# Mutating an antibody Fv against a gammaproteobacterial SCP2 domain-containing protein

Target, an SCP2 domain-containing protein from Gammaproteobacteria: MKMTLLLIALGLKLQANALLDQSFRKKIRHINRIVVIKTADGKHSYSYLFRNNMIFCHPGSNKHATVELIWADPEKALQVMLSNEQLDTFSAMGKGELVIKGNFQDALWFTDIAT

Starting Fv, with heavy (H:) and light (L:) chains each numbered sequentially: VH: QVQLVQSGAEVKKPGSSVKVSCKASGGSISNEMISWVRQAPGQGLEWMGWILPAANFTNYAQKFQGRVIITADESSNTAYMELNSLKSEDTAVYYCAKYQLGIYEGDYFYPVLFADIWGQGTMVTVSS VL: DIVLTQTPLSLPVSLGDQASISCRSSQSLVNSGGNSNLHWYLQKPGQSPKLLIYKVSNRFSGVPDRFSGSGSGTDFTLKISRVEAEDLGVYFCSQAGPSLRPTFGAGTKLELK

Structure prediction before any mutation:
Amino acid sequence: MKMTLLLIALGLKLQANALLDQSFRKKIRHINRIVVIKTADGKHSYSYLFRNNMIFCHPGSNKHATVELIWADPEKALQVMLSNEQLDTFSAMGKGELVIKGNFQDALWFTDIAT
Amino acid sequence: QVQLVQSGAEVKKPGSSVKVSCKASGGSISNEMISWVRQAPGQGLEWMGWILPAANFTNYAQKFQGRVIITADESSNTAYMELNSLKSEDTAVYYCAKYQLGIYEGDYFYPVLFADIWGQGTMVTVSS
Amino acid sequence: DIVLTQTPLSLPVSLGDQASISCRSSQSLVNSGGNSNLHWYLQKPGQSPKLLIYKVSNRFSGVPDRFSGSGSGTDFTLKISRVEAEDLGVYFCSQAGPSLRPTFGAGTKLELK
Repeated sequence: MKMTLLLIALGLKLQANALLDQSFRKKIRHINRIVVIKTADGKHSYSYLFRNNMIFCHPGSNKHATVELIWADPEKALQVMLSNEQLDTFSAMGKGELVIKGNFQDALWFTDIAT
Repeated sequence: QVQLVQSGAEVKKPGSSVKVSCKASGGSISNEMISWVRQAPGQGLEWMGWILPAANFTNYAQKFQGRVIITADESSNTAYMELNSLKSEDTAVYYCAKYQLGIYEGDYFYPVLFADIWGQGTMVTVSS
Repeated sequence: DIVLTQTPLSLPVSLGDQASISCRSSQSLVNSGGNSNLHWYLQKPGQSPKLLIYKVSNRFSGVPDRFSGSGSGTDFTLKISRVEAEDLGVYFCSQAGPSLRPTFGAGTKLELK
């Protein structure tokens, strides 16, 4: 439940930044990427679609994702994502708490724009 | 193949600053982790910090926090390390190095973090 | 930070000898995937360090098969089956674990008797 709310809130934050923040709009200009965040148990997933300088979101996975960020544990995902620290995200990858499937450069870019 | 070429040797007085450059060729630094490692004469390797330009992110060793500034200029494909308030114990060869962030096994990316390409080193001598 | 302790610090050899260098870490280097991110570098006299072995036992491109690495957890070993003149120099083990903060062993100088 808390994990689902966090994923929705992230989508709203990204959409608000796309409307209100010129610096953020430069970072997403001409980007066509689909990012999925999900948990390994399959109980939580959310998709963030970047196209035409806009951001669309939907619950669930997307088979056209360019990258998937897969968290082993929803509680750890909450802790790391709420810290809003990029170093915590990279450390989670090193520990195997976060697994990256697909294009790592898209994951790296996403971590920059999401914080 | 990426190559890293560093600026030339420098002689500095205590209390001054040094800025060493590390120019990449054969590839862009934008998506690379560029690290700075120093080696005092006759001693081992000491990590100072790294920059990851694509994530807009730097990390410094605690010993150097507050004295070191690592930057990257993507237009010139060059990373920089500036060390302030120099002391005689800062006399060392300063290396830049490209870290491999990880490897793919199938579609999955696994972080590994090893330095696969090193610059030639820059001798910085700090003496009165 | 994770401390890496190398032994010996100096290893005199004759050409053709087998050489063995130990690296012990202050903490286990095993990640959740069961891998240990422990690496070995060689610094020849007057040169920059160069990668030899990554992830305990994987030889980097161009590294001769007389070099081998082994170990797990906290105890790691680099072996050279038959030392050649080009192998002389200082060997460093290194890790950059989940904290993304590299540390290095103090080095082992491989030198002629």

All structures and effects on binding described here were predicted by computer, and none was measured at the bench.

## Round 1

H:Phe57Tyr/H:Tyr108Asp ranked far worse than the starting design. H:Phe57 had rested against the target's helical Gln86, Leu87 and Phe90, and H:Tyr108 against its strand residues Val99 and Lys101. The mutant could not be placed reliably, so its contacts were unknown. A short carboxylate probably covered the strand poorly, but neither mutation could be blamed alone.

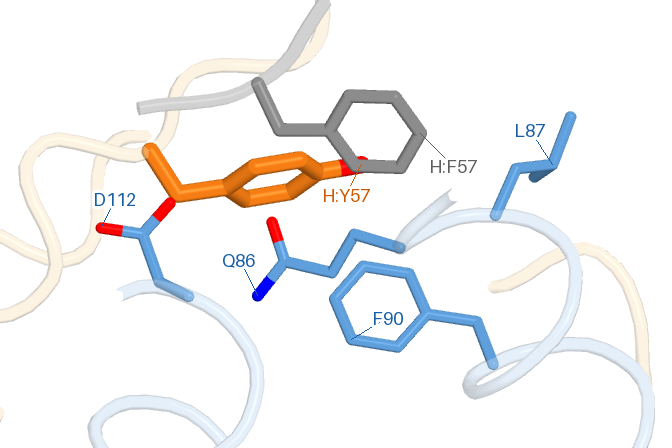
H:Phe57Tyr, with the old side chain gray, the new one orange, and target Gln86, Leu87, Phe90 and Asp112 blue. The close-ups each come from a single predicted structure, whose polar contacts are dashed; only those that persist from model to model count as bonds in the text.

## Round 2

H:Tyr108Gly/H:Pro111Ala came out far behind the starting design, again without a trustworthy binding geometry. Glycine removed the ring covering target Val99 and Lys101, while alanine replaced a proline lying against target Met93 and Gly94. Together they may have both reduced packing and loosened CDR-H3.

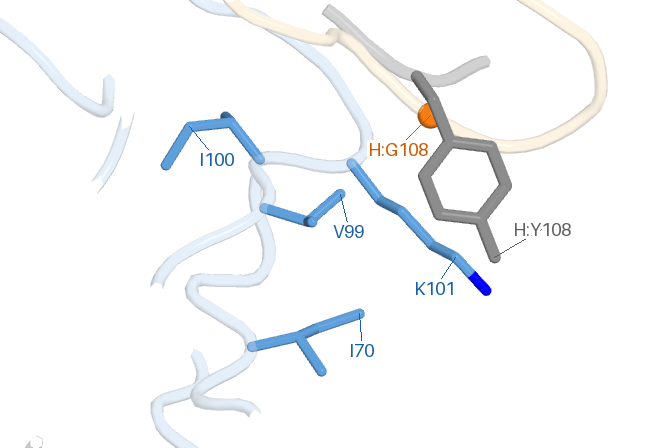
H:Tyr108Gly beside target Ile70, Val99, Ile100 and Lys101.

## Round 3

H:Pro111Leu ranked better and became the current lead. Proline had touched target Met93 and Gly94, whereas leucine touched only Met93, and H:Ala54 lost its contact with target Leu108. Leucine's flexible hydrocarbon may have suited the methionine, but the contacts did not explain the gain.

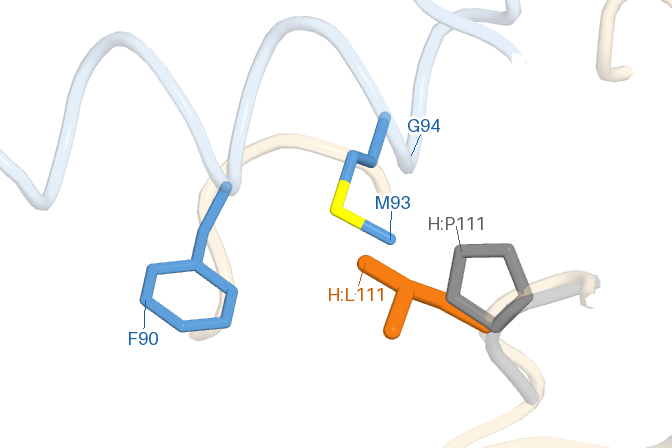
H:Pro111Leu near target Phe90, Met93 and Gly94.

## Round 4

L:Ser32His/L:Pro98Leu/L:Leu100Ile came out ahead in the prediction, and all three mutations were kept. L:His32 retained serine's contact with target Gly96, reached target Ala72 and formed a backbone-to-backbone hydrogen bond with target Lys95. L:Leu98 stayed against that lysine but lost proline's backbone hydrogen bond to target Ser91. L:Ile100 met target Leu87 and Phe90, as leucine had.

Nearby, L:Asn31 gained contact with target Lys95, and H:Leu111 with target Gly94. A closer fit around this helix end plausibly helped, although no single mutation could take the credit.

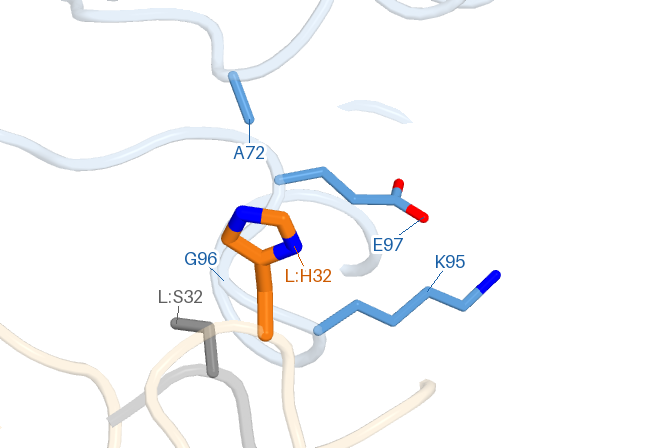
L:Ser32His with target Ala72, Lys95, Gly96 and Glu97.

## Round 5

By the score, H:Tyr104Phe/L:His32Ser was inferior to the current lead. Lacking the hydroxyl, H:Phe104 lost the hydrogen bonds to the backbone of target Gly102 and Phe104 and merely grazed them. L:Ser32 gave up histidine's packing against target Ala72 and Gly96 but hydrogen-bonded to the backbone of target Lys95 and Gly96. The missing hydroxyl seemed the likelier cost, though it was not tested separately.

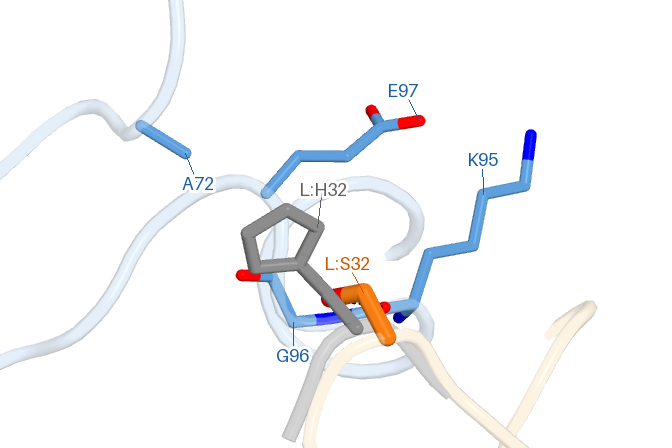
L:His32Ser with target Ala72, Lys95, Gly96 and Glu97.

## Round 6

H:Asn31Arg/H:Phe57Trp/H:Leu111Thr ranked far worse. H:Arg31 still lay against target Gln105, and the larger ring of H:Trp57 kept target Leu87 while trading Gln86 for Phe90. H:Thr111 lost target Gly94 but hydrogen-bonded to the backbone of target Met93, a residue that H:Phe109 now also touched. These modest shifts did not account for so large a drop.

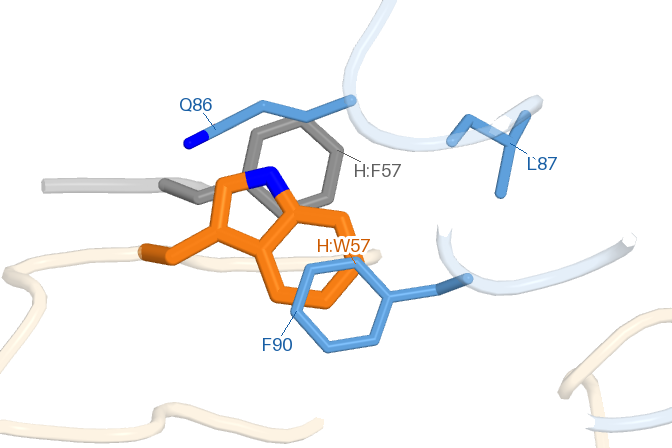
H:Phe57Trp beside target Gln86, Leu87 and Phe90.

## Round 7

H:Ala55Leu/H:Phe57Leu was superior by the score and became the current lead. H:Ala55 had offered a backbone hydrogen bond to target Gln86; leucine instead nestled against target Gln86, Phe90 and Asp112. H:Leu57 kept the ring's contacts with target Gln86 and Leu87 and added Phe90.

H:Trp50, H:Phe109 and L:Ile100 picked up target Leu87, Met93 and Ser91, respectively, while H:Leu52 lost target Leu108. Enlarging one side chain and trimming its neighbor apparently spread nonpolar surface more evenly along the helix.

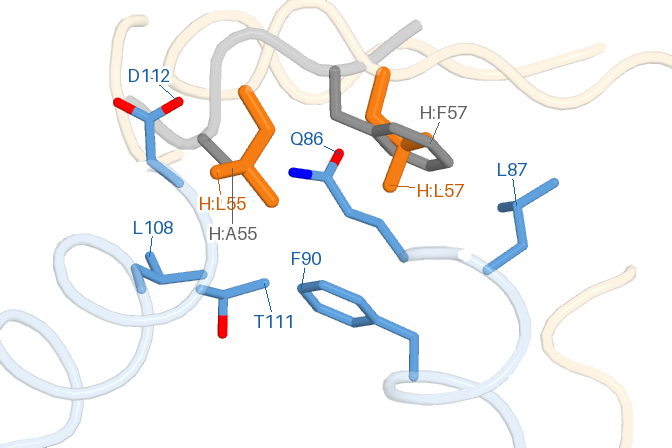
H:Ala55Leu/H:Phe57Leu among target Gln86, Leu87, Phe90, Leu108, Thr111 and Asp112.

## Round 8

With H:Phe109Met, the design came out behind. The backbone hydrogen bond to target Ile100 and the contact with target Phe104 survived, but the contact with target Met93 did not. A broad, rigid ring probably bridged Met93 and Phe104 better than a thin, flexible chain.

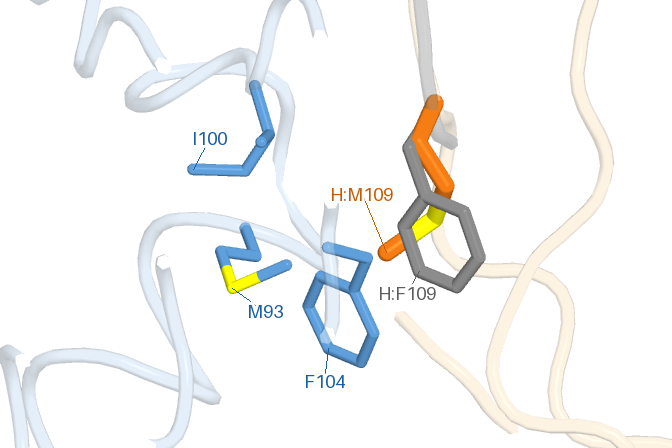
H:Phe109Met with target Met93, Ile100 and Phe104.

## Round 9

H:Asn31Trp/L:Ile100Gln ranked worse. H:Trp31 stayed against target Gln105 and Leu108 and reached target Trp109, but forfeited asparagine's hydrogen bond to Gln105. L:Gln100 hydrogen-bonded to the backbone of target Phe90 and Ser91 while losing isoleucine's packing against target Leu87 and Ser91. Burying an amide costs hydration, which the new bonds may not have repaid.

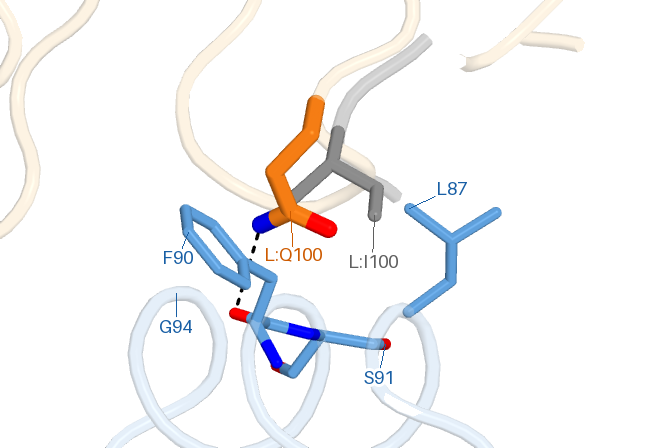
L:Ile100Gln near target Leu87, Phe90, Ser91 and Gly94.

## Round 10

The prediction put H:Leu52Asn/H:Leu57Ala/H:Phe109Tyr behind the current lead. Both leucines had touched target Phe90, with H:Leu57 also covering Gln86 and Leu87, and neither replacement held a stable contact. H:Asn31 also let go of target Gln105. H:Tyr109 preserved phenylalanine's interactions and added packing against target Ile100, so the uncovered helix was the more plausible cause.

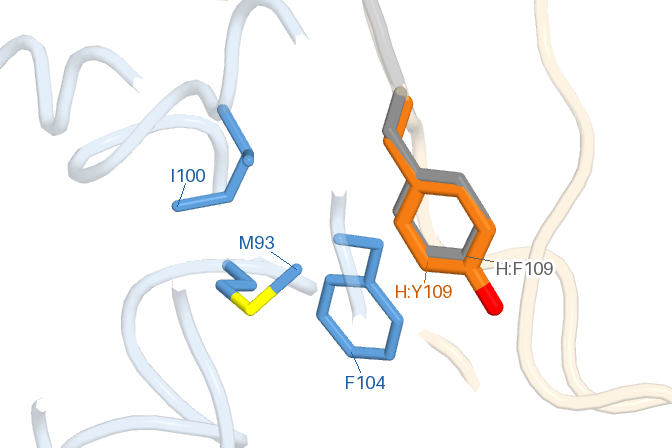
H:Phe109Tyr with target Met93, Ile100 and Phe104.

## Round 11

H:Leu52Asp proved inferior by the score. Leucine had leaned on target Phe90, whereas aspartate found no lasting partner. H:Leu101 reached that ring and H:Leu55 exchanged target Gln86 for Leu108, but H:Asn31 again lost target Gln105. Like asparagine before it, this short polar side chain seemed ill suited to an aromatic surface.

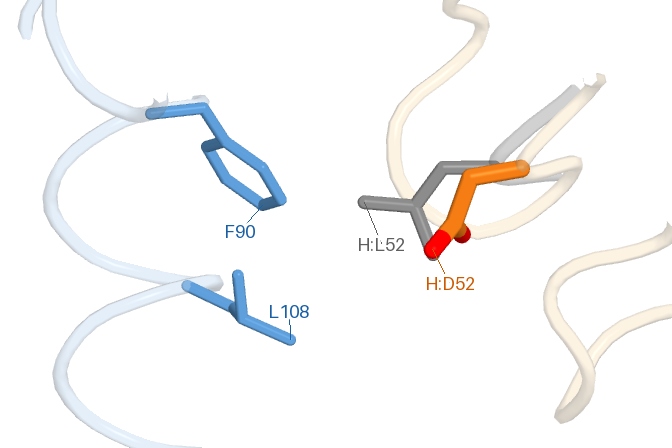
H:Leu52Asp beside target Phe90 and Leu108.

## Round 12

H:Phe109Val/H:Leu111Thr ranked worse than the current lead. H:Val109 kept its backbone bond to target Ile100 and its contact with target Phe104 but, like methionine, missed target Met93. H:Thr111 retained target Met93 and Gly94 and added a hydrogen bond to the Met93 backbone. That bond apparently could not offset the reduced hydrophobic bulk.

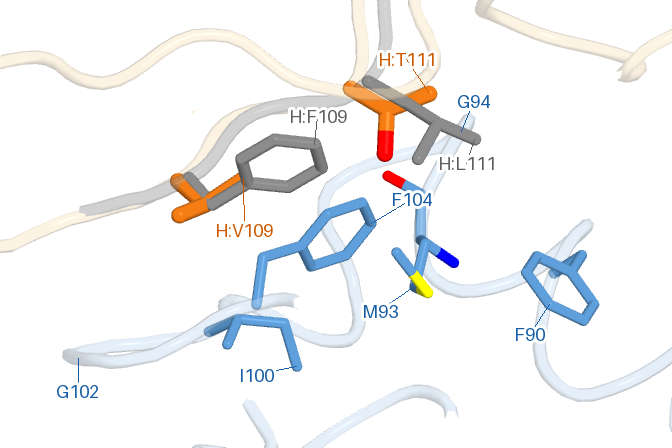
H:Phe109Val/H:Leu111Thr among target Phe90, Met93, Gly94, Ile100, Gly102 and Phe104.

## Round 13

H:Tyr104Val came out behind in the prediction. Tyrosine had hydrogen-bonded to the backbone of target Gly102 and Phe104, while valine made no consistent contact. Taken with the phenylalanine of round 5, this suggested that the position needed both the ring's reach and the hydroxyl at its tip.

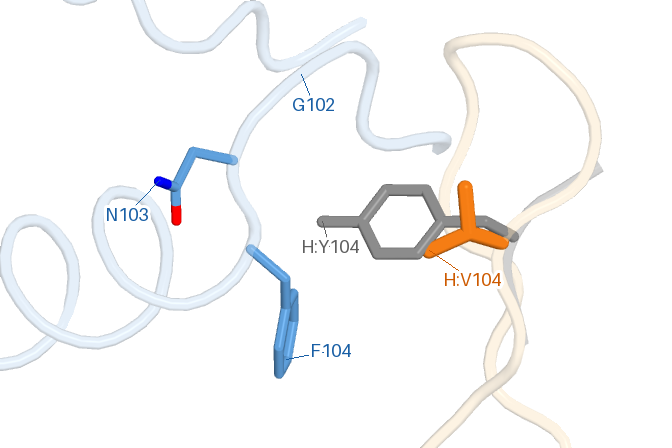
H:Tyr104Val near target Gly102, Asn103 and Phe104.

## Round 14

H:Leu111Phe/L:His32Leu ranked about level with the current lead and was not kept. H:Phe111 extended beyond target Met93 and Gly94 to Phe90 and Phe104, but H:Phe109 lost target Met93. L:Leu32 preserved the backbone bond to target Lys95 and the contact with target Gly96, adding target Glu97. Wider contact brought no net gain, though opposing effects could have cancelled.

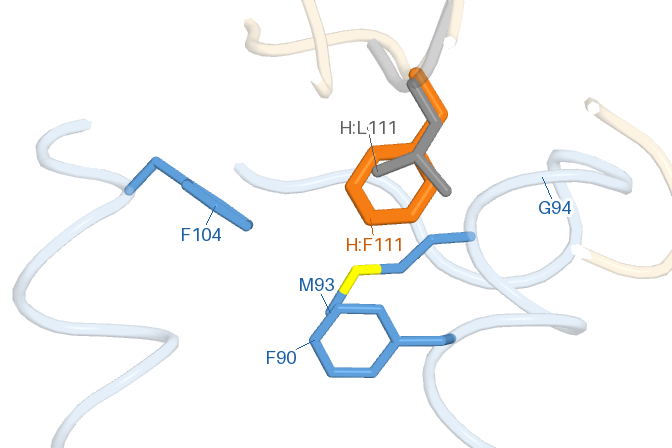
H:Leu111Phe with target Phe90, Met93, Gly94 and Phe104.

## Round 15

H:Leu111Tyr/L:Gly97Glu was far inferior by the score. H:Tyr111 met target Met93 and Gly94 as leucine had, and L:Glu97, like glycine, only brushed target Gly94 and Lys95. Its neighbor L:Leu98 lost contact with that lysine. The contacts explained little; a poorly accommodated hydroxyl or carboxylate, or the loss of glycine's flexibility, may have contributed.

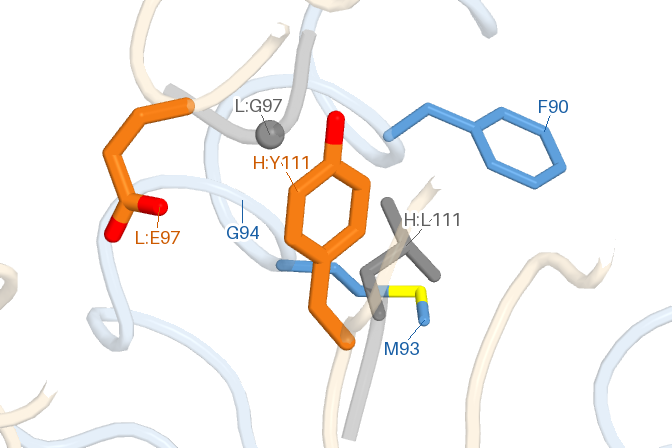
H:Leu111Tyr/L:Gly97Glu near target Phe90, Met93 and Gly94.

## The final design and what the predictions favored

The round 7 design was the best overall and ranked far better than the start. It carried H:Ala55Leu/H:Phe57Leu/H:Pro111Leu and L:Ser32His/L:Pro98Leu/L:Leu100Ile, and its interface was predicted with confidence.

Final sequence: VH: QVQLVQSGAEVKKPGSSVKVSCKASGGSISNEMISWVRQAPGQGLEWMGWILPALNLTNYAQKFQGRVIITADESSNTAYMELNSLKSEDTAVYYCAKYQLGIYEGDYFYLVLFADIWGQGTMVTVSS VL: DIVLTQTPLSLPVSLGDQASISCRSSQSLVNHGGNSNLHWYLQKPGQSPKLLIYKVSNRFSGVPDRFSGSGSGTDFTLKISRVEAEDLGVYFCSQAGLSIRPTFGAGTKLELK

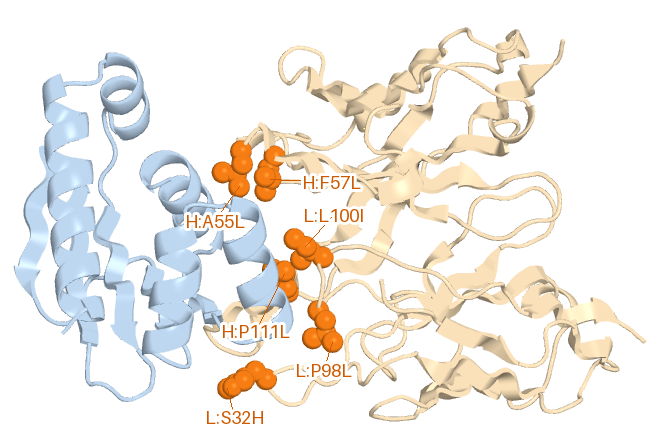
The whole final complex, with the target pale blue, the binder pale orange and the mutated side chains as orange spheres.

The predictions favored aliphatic side chains around target Leu87 and Phe90, supplied by H:Leu52, H:Leu55, H:Leu57 and L:Ile100. Along the target strand and the turn beyond it, they favored aromatics: H:Tyr108 over target Val99 and Lys101, H:Phe109 pairing with the target Ile100 backbone while bridging Met93 and Phe104, and H:Tyr104 offering its hydroxyl to the target backbone.

The target's helix end, around Met93 and Lys95, suited nonpolar H:Leu111 and L:Leu98 together with a backbone hydrogen bond from L:His32. H:Phe111 and L:Leu32 were tolerated there as a pair. Small, polar H:Asn31 matched target Gln105.

The predictions argued against a short polar residue in place of H:Leu52, against removing the CDR-H3 rings and, less certainly because those mutations came in groups, against polar replacements for H:Leu111, L:Gly97 or L:Ile100. Designs that traded hydrophobic side chains for new hydrogen bonds consistently ranked worse.